Nanobody variants against a BPSL0067 family protein

The starting design is a nanobody modelled against a BPSL0067 family protein from Oxalobacteraceae, with all three binding loops (CDRs) touching the target. Every structure and outcome here is computed, not measured.

Target sequence: MPYTAKKNFTEQAKIFGNGQCVALVRELTGAPASSTWREGDKLVDLLEINAPIAAGTAIATFFDGRYPNWPHGNHAAIFLRWVSNGIEVFHQWKGKAPHRRVLYFGRSQAQTFLRAEHYSVVK

Starting nanobody: QLQLVETGGGLVKPGGSLRLSCVVSGFSYVPISIAWVRQAPGKELEWVSSIFYLLGRLKYEDSVKGRFTISTDNAKNTLYLQMSSLKPEDTAVYYCARGNGPTDVRAMDHWGQGTQVTVSS

Computed backbone of the complex, before any changes:
């Protein structure tokens, strides 16, 4: 089952937890430790069937159905909305305070965490 | 800026064939999907066929399956709709459109000007 943030979460200016992406997701959605996460629906599959996804839903990149704790190449964020050719998310990472960003589909040369097609709902 | 230009419409007799082309230009990203959508006189827009590039899938509305074939020529940035066994009810303006989802006409955010197809005795 998805983990979902409460309303007005994007108005906060503070850094969440240790400033990493998982800390923001856990604090805003109540999600458990990322070692326990399982891959839910892929965003591209939801898009194909026009299935709804709530603003505030926890999403992440997964490898083999699990969230890896790699130093690079994996990411977690809060889904805000669909935008043209992409998604808008709310996230942070070490050295970058919480902010909104658009992640586009189909950037074949970009790193995995910059490509929207690699995100799935966290469950 | 993304532009979609349809060509290939015309008058054809029932049972005939026609190939529509949609030239796609001005985008920096591979489109998620491109669709053919039609509007018959006095009717609402109707999705016809799509390529959903993210999953590599071709999709067809039930009434055109087996008669229409969607394809691409990526070297020419062109999408085709090969129409065969045409019927009078296929008479419509045919649009090329793009959106995130492959079949949701209401979510299409870029449209061509359309090309008229008339199937008549």
């Amino acid at each position: 089952m998805p983990y979902t943030a409460k309303k007005n979460f994007t108005e906060q200016a503070k850094i969440f937890g240790n400033g990493q992406c998982v800390a923001l997701v856990r604090e805003l959605t109540g999600a458990p430790a990322s070692s326990t996460w399982r891959e839910g629906d892929k965003l591209v599959d939801l898009l194909e069937i026009n299935a709804p996804i709530a603003a505030g839903t926890a999403i992440a990149t997964f490898f083999d159905g699990r969230y890896p704790n790699w130093p690079h190449g994996n990411h977690a964020a809060i889904f805000l909305r669909w935008v043209s050719n992409g998604i808008e998310v709310f996230h942070q990472w070490k050295g970058k305070a919480p902010h909104r960003r658009v992640l586009y589909f189909g950037r074949s040369q970009a790193q995995t965490f910059l490509r929207a097609e690699h995100y799935s709902v966290v469950k | 800026q993304l532009q979609l230009v349809e060509t290939g419409g015309g008058l054809v007799k029932p049972g005939g064939s026609l190939r529509l082309s949609c030239v796609v230009s001005g985008f920096s990203y591979v489109p998620i999907s491109i669709a053919w959508v039609r509007q018959a006189p006095g009717k609402e827009l109707e999705w016809v066929s799509s390529i959903f590039y993210l999953l590599g899938r071709l999709k067809y509305e039930d009434s055109v399956k087996g008669r229409f074939t969607i394809s691409t020529d990526n070297a020419k940035n062109t999408l085709y709709l090969q129409m065969s066994s045409l019927k009078p009810e296929d008479t419509a303006v045919y649009y090329c459109a793009r959106g995130n989802g492959p079949t949701d006409v209401r979510a299409m955010d870029h449209w061509g000007q359309g090309t008229q197809v008339t199937v008549s005795s």

Numbering runs sequentially along each chain, without an antibody scheme. CDR2 faces a target helix, where binder F52 rests against L47 and E48, and binder R57 and K59 form salt bridges with E48. CDR1 lies on the target loops around N85 and F105. CDR3 spans the helix and the target's V83–N85 loop. All mutations are in the binder.

What does V30→H + G101→S do, given that V30 only grazes target N85 and G106, and G101 only grazes target L47 and N50? Predicted affinity rises, and this variant becomes the running best. H30 stays at the margin, while S101 hydrogen-bonds to target N50. That bond is a plausible source of the gain, though neither mutation is tested alone.

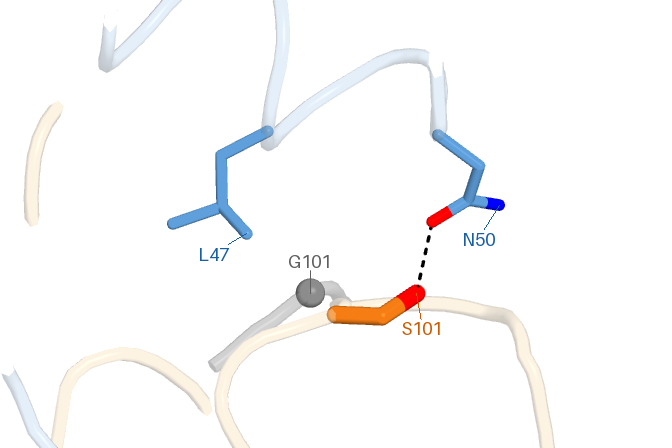
G101→S beside target L47 and N50, with the old residue in gray, the new one in orange and the target in blue. Only one of the repeated predictions is pictured each time, with dashes for its possible hydrogen bonds; the text counts only contacts that most of the models share.

Binder F52 lies against target L47 and E48, and R57 pairs with E48. How does F52→Y + R57→K fare? It is predicted to weaken binding and is set aside. K57 keeps the salt bridge, while Y52 hydrogen-bonds to the backbone of target V44 but leaves L47. The added hydroxyl may pull the ring from a useful hydrophobic contact, or lysine may be a poorer partner for E48.

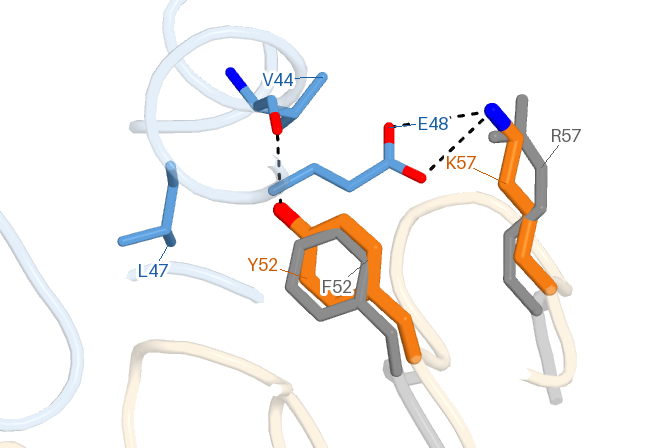
F52→Y + R57→K near target V44, L47 and E48.

What about F52→Y + K59→N, which changes the same ring and a lysine salt-bridged to target E48? Predicted affinity falls steeply. The variant has no reliable placement, so its contacts are unknown. Since the previous Y52 variant suffers less, losing the positive charge probably contributes.

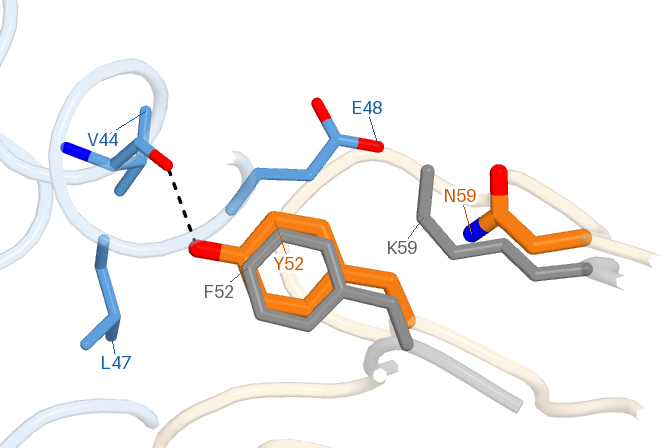
F52→Y + K59→N with target V44, L47 and E48.

In CDR3, D109 hydrogen-bonds to target S84. What happens when it changes along with the helix-facing ring, in F52→H + D109→R? The pair is expected to hurt badly, and no dependable complex emerges. Histidine is more polar than phenylalanine, and arginine reverses the aspartate's charge. Either could be responsible.

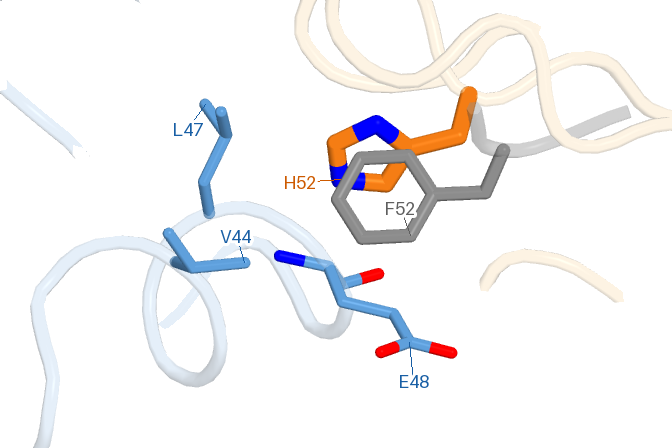
F52→H beside target V44, L47 and E48.

Binder Y29 leans on target Y104 and R107, while K59 pairs with target E48. Does Y29→V + K59→Y help or hurt? It is predicted to be harmful. V29 keeps both neighbours and adds a backbone hydrogen bond to target N85, while Y59 replaces the salt bridge with a hydrogen bond. Binder L55 leaves E48, and the hydrogen bonds to target N50 rearrange. Lost charge pairing may be part of the cost, but several contacts shift at once.

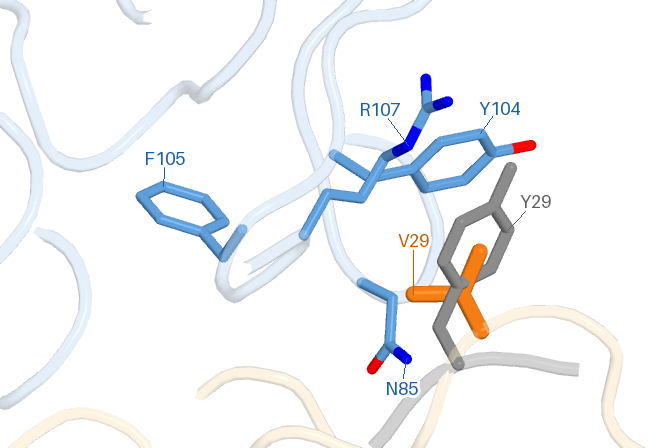
Y29→V among target N85, Y104, F105 and R107.

How does F52→K + R98→H compare, where F52 covers the target helix and R98 hydrogen-bonds to target S84 and N85? Binding is predicted to be much weaker, with no trustworthy pose to inspect. A charged lysine likely suits target L47 poorly, and histidine may be too short to keep the arginine's bonds.

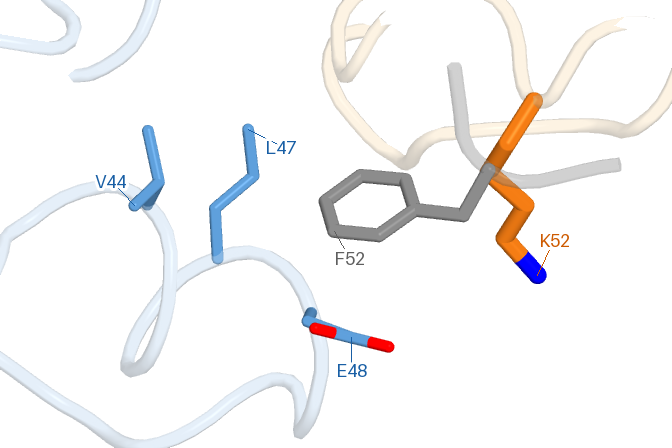
F52→K near target V44, L47 and E48.

Binder P31 just brushes target N85. What follows from P31→G + K59→Y, which also replaces the lysine paired with target E48? Predicted affinity drops sharply, and the nanobody's position becomes uncertain. The earlier Y59 variant keeps a pose, so suspicion falls on the glycine or the combination. Trading rigid proline for flexible glycine may loosen CDR1.

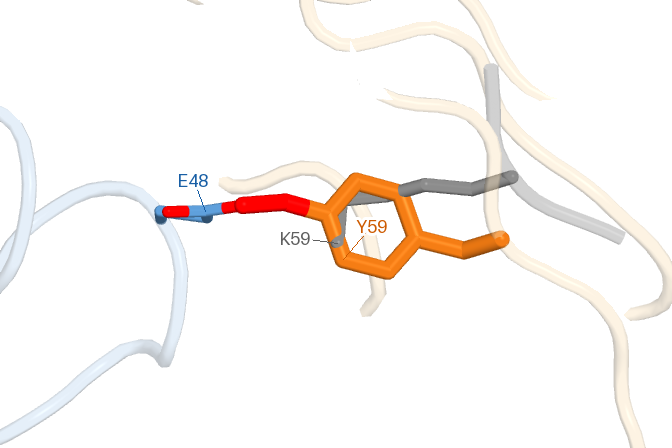
K59→Y next to target E48.

What does F52→K + D109→S do, replacing the ring on target L47 and E48 and the aspartate bonded to target S84? It is predicted to weaken binding greatly, leaving no clear docking geometry. Both K52 variants fare badly, which fits a need for a nonpolar ring, although each carries a second mutation.

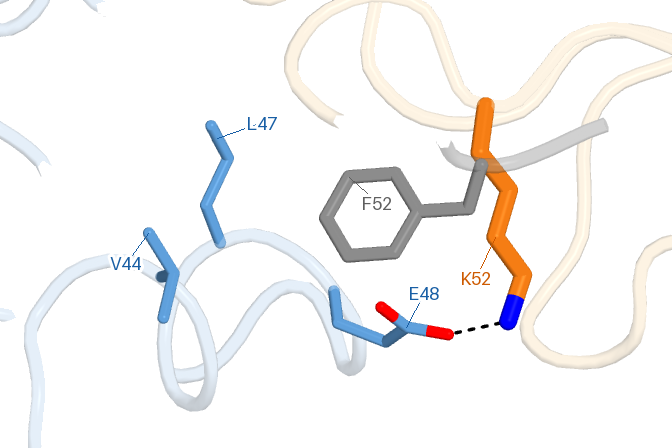
F52→K shown with target V44, L47 and E48.

Binder S101 hydrogen-bonds to target N50, and P102 sits against target E48. How does S101→D + P102→F turn out? The predicted loss is large, and the new contacts cannot be assigned. Aspartate brings a negative charge near E48, while phenylalanine adds bulk and removes a backbone constraint, so either might unsettle CDR3.

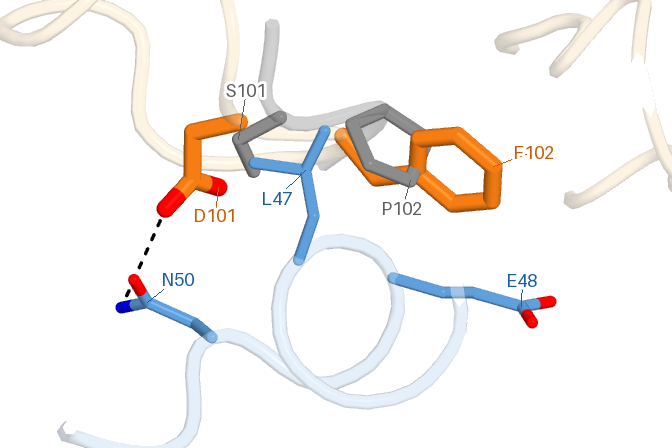
S101→D + P102→F beside target L47, E48 and N50.

What is the effect of Y29→L + H30→F, when Y29 rests on target Y104 and R107 and H30 scarcely reaches target N85? It is predicted to strengthen binding and becomes the running best. L29 makes no lasting contact, and F30 only skims target N85 and G106. The tyrosine's packing appears dispensable here, but the contacts do not explain the gain.

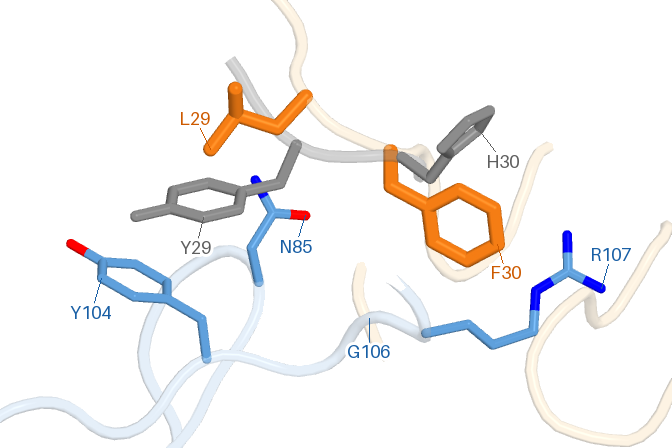
Y29→L + H30→F with target N85, Y104, G106 and R107.

Binder L54 nestles against target V44 and F105, near where F52 meets target L47 and E48. What comes of F52→I + L54→D? It is predicted to be very harmful, with no convincing bound arrangement. Burying aspartate against nonpolar side chains is probably costly, and isoleucine may not fill the ring's place.

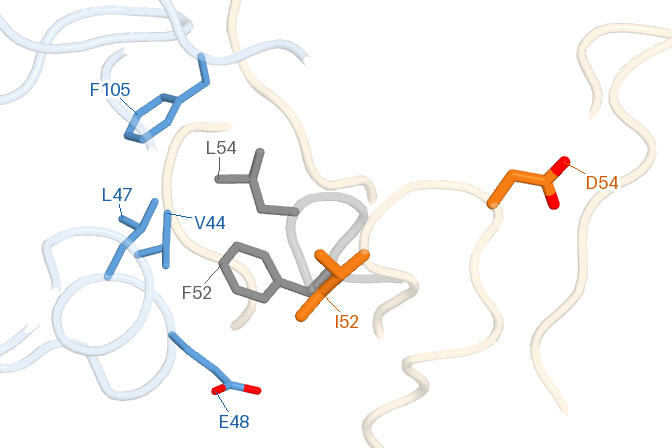
F52→I + L54→D, laid onto the earlier design's pose, with target V44, L47, E48 and F105.

Binder N100 touches target L47 and hydrogen-bonds to the backbone of V83 and N85, while K59 and S101 engage target E48 and N50, respectively. How does K59→Y + N100→L + S101→G compare? Predicted affinity is about unchanged, so the running best stays. L100 fits against target L47, W82, S84, N85 and F105, Y59 trades the salt bridge for a hydrogen bond, and G101 loses the bond to N50. Better packing may offset the polar losses.

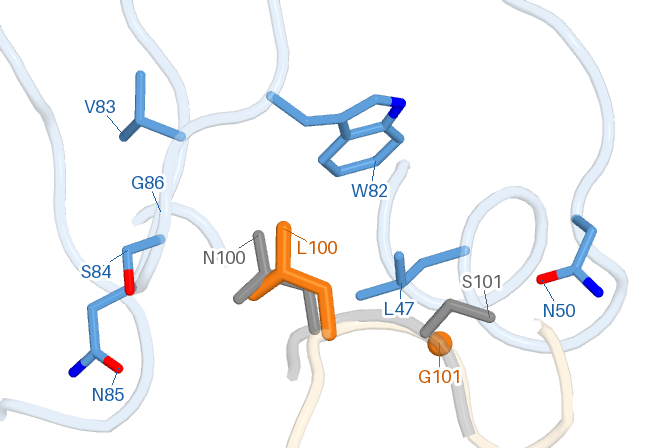
N100→L + S101→G among target L47, N50 and W82 through G86.

What of L29→T + N100→L, which changes a leucine with no stable partner and the asparagine bonded to the target backbone? This pair is expected to help and is carried forward. L100 settles against target L47, W82 and F105, while T29 lightly touches target N85. Binder L55 also gains target V44, and R98 bonds to the backbone of target S84. Filling the hydrophobic patch likely outweighs the asparagine's lost bonds, though T29 may contribute.

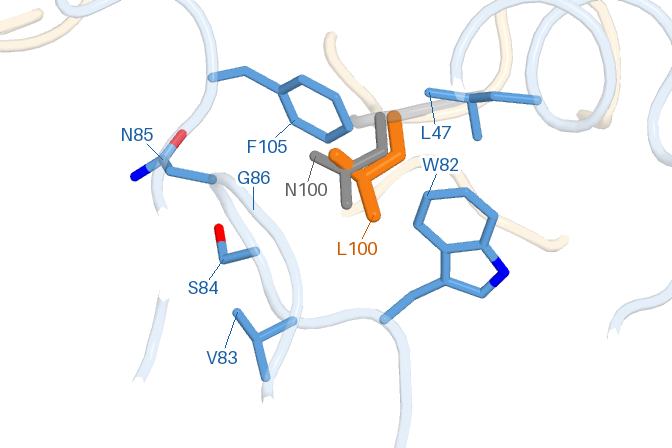
N100→L with target L47, W82 through G86, and F105.

With L54 on target V44 and F105, and D109 bonded to target S84, what does L54→I + D109→N do? Predicted affinity falls a long way. I54 keeps both partners, but N109 loses its hold on the target, R98 loses its bond to the S84 backbone, and L55 leaves target E48. The aspartate may organize the hydrogen bonds around S84, although isoleucine's different branching could also matter.

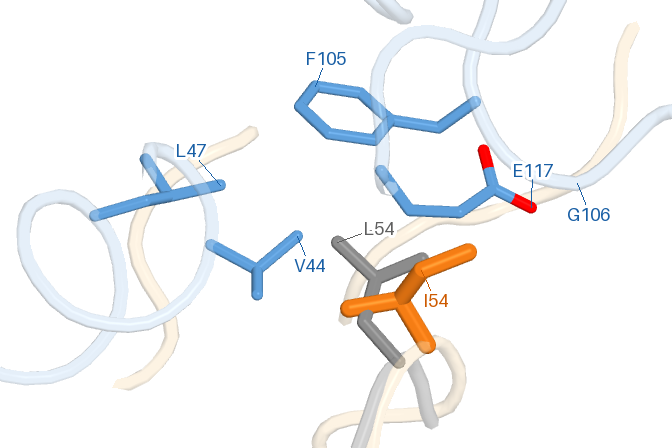
L54→I among target V44, L47, F105, G106 and E117.

Binder T29 and D104 make only glancing contact with target N85 and N50, respectively, and G56 has no steady partner. How does T29→Y + G56→N + D104→N fare? It is predicted to be helpful and becomes the running best. Y29 now lies against N85, N104 packs against and hydrogen-bonds to N50, and N56 remains unengaged. Binder T103 releases N50, but S101 bonds to the backbone of target L47 and L100 reaches N85. The gain plausibly comes from positions 29 and 104, though their effects cannot be separated.

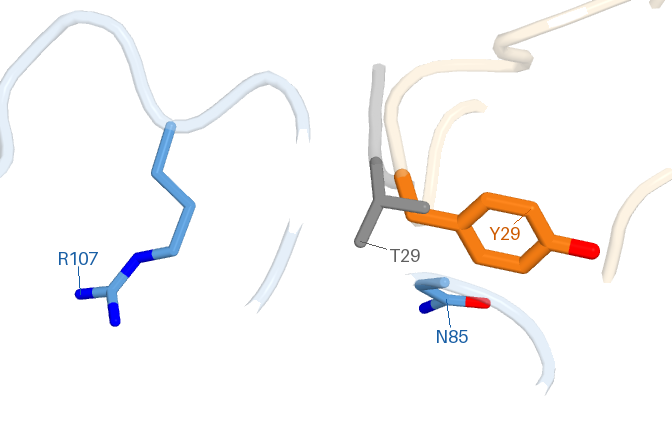
T29→Y beside target N85 and R107.

That variant is the best overall, with far stronger predicted binding than the start. It carries V30→F + G56→N + N100→L + G101→S + D104→N, with position 29 back at tyrosine.

Final nanobody: QLQLVETGGGLVKPGGSLRLSCVVSGFSYFPISIAWVRQAPGKELEWVSSIFYLLNRLKYEDSVKGRFTISTDNAKNTLYLQMSSLKPEDTAVYYCARGLSPTNVRAMDHWGQGTQVTVSS

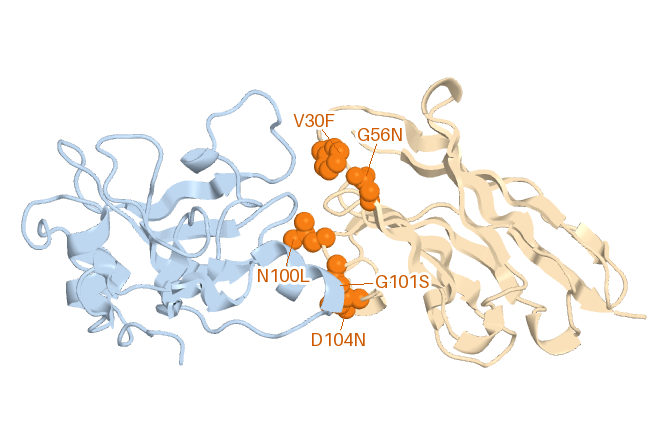
The whole final complex, with the target in pale blue, the binder in pale orange and side chains that differ from the start as orange spheres.

Against this target, the predictions favor a nonpolar centre with polar partners around it, though each preference is inferred from combined mutations. The centre calls for phenylalanine at binder position 52 and leucines at 54 and 100, covering target V44, L47, W82 and F105. Around it, positive R57 and K59 meet target E48, R98 and D109 hold target S84, and neutral, polar S101 and N104 bond to the target's L47 backbone and N50. Binder positions 29 and 30 accept more variety. The predictions disfavor replacing F52 or D109, putting charge on the hydrophobic patch and, less certainly, removing the prolines at 31 and 102 or giving up K59 without a compensating gain.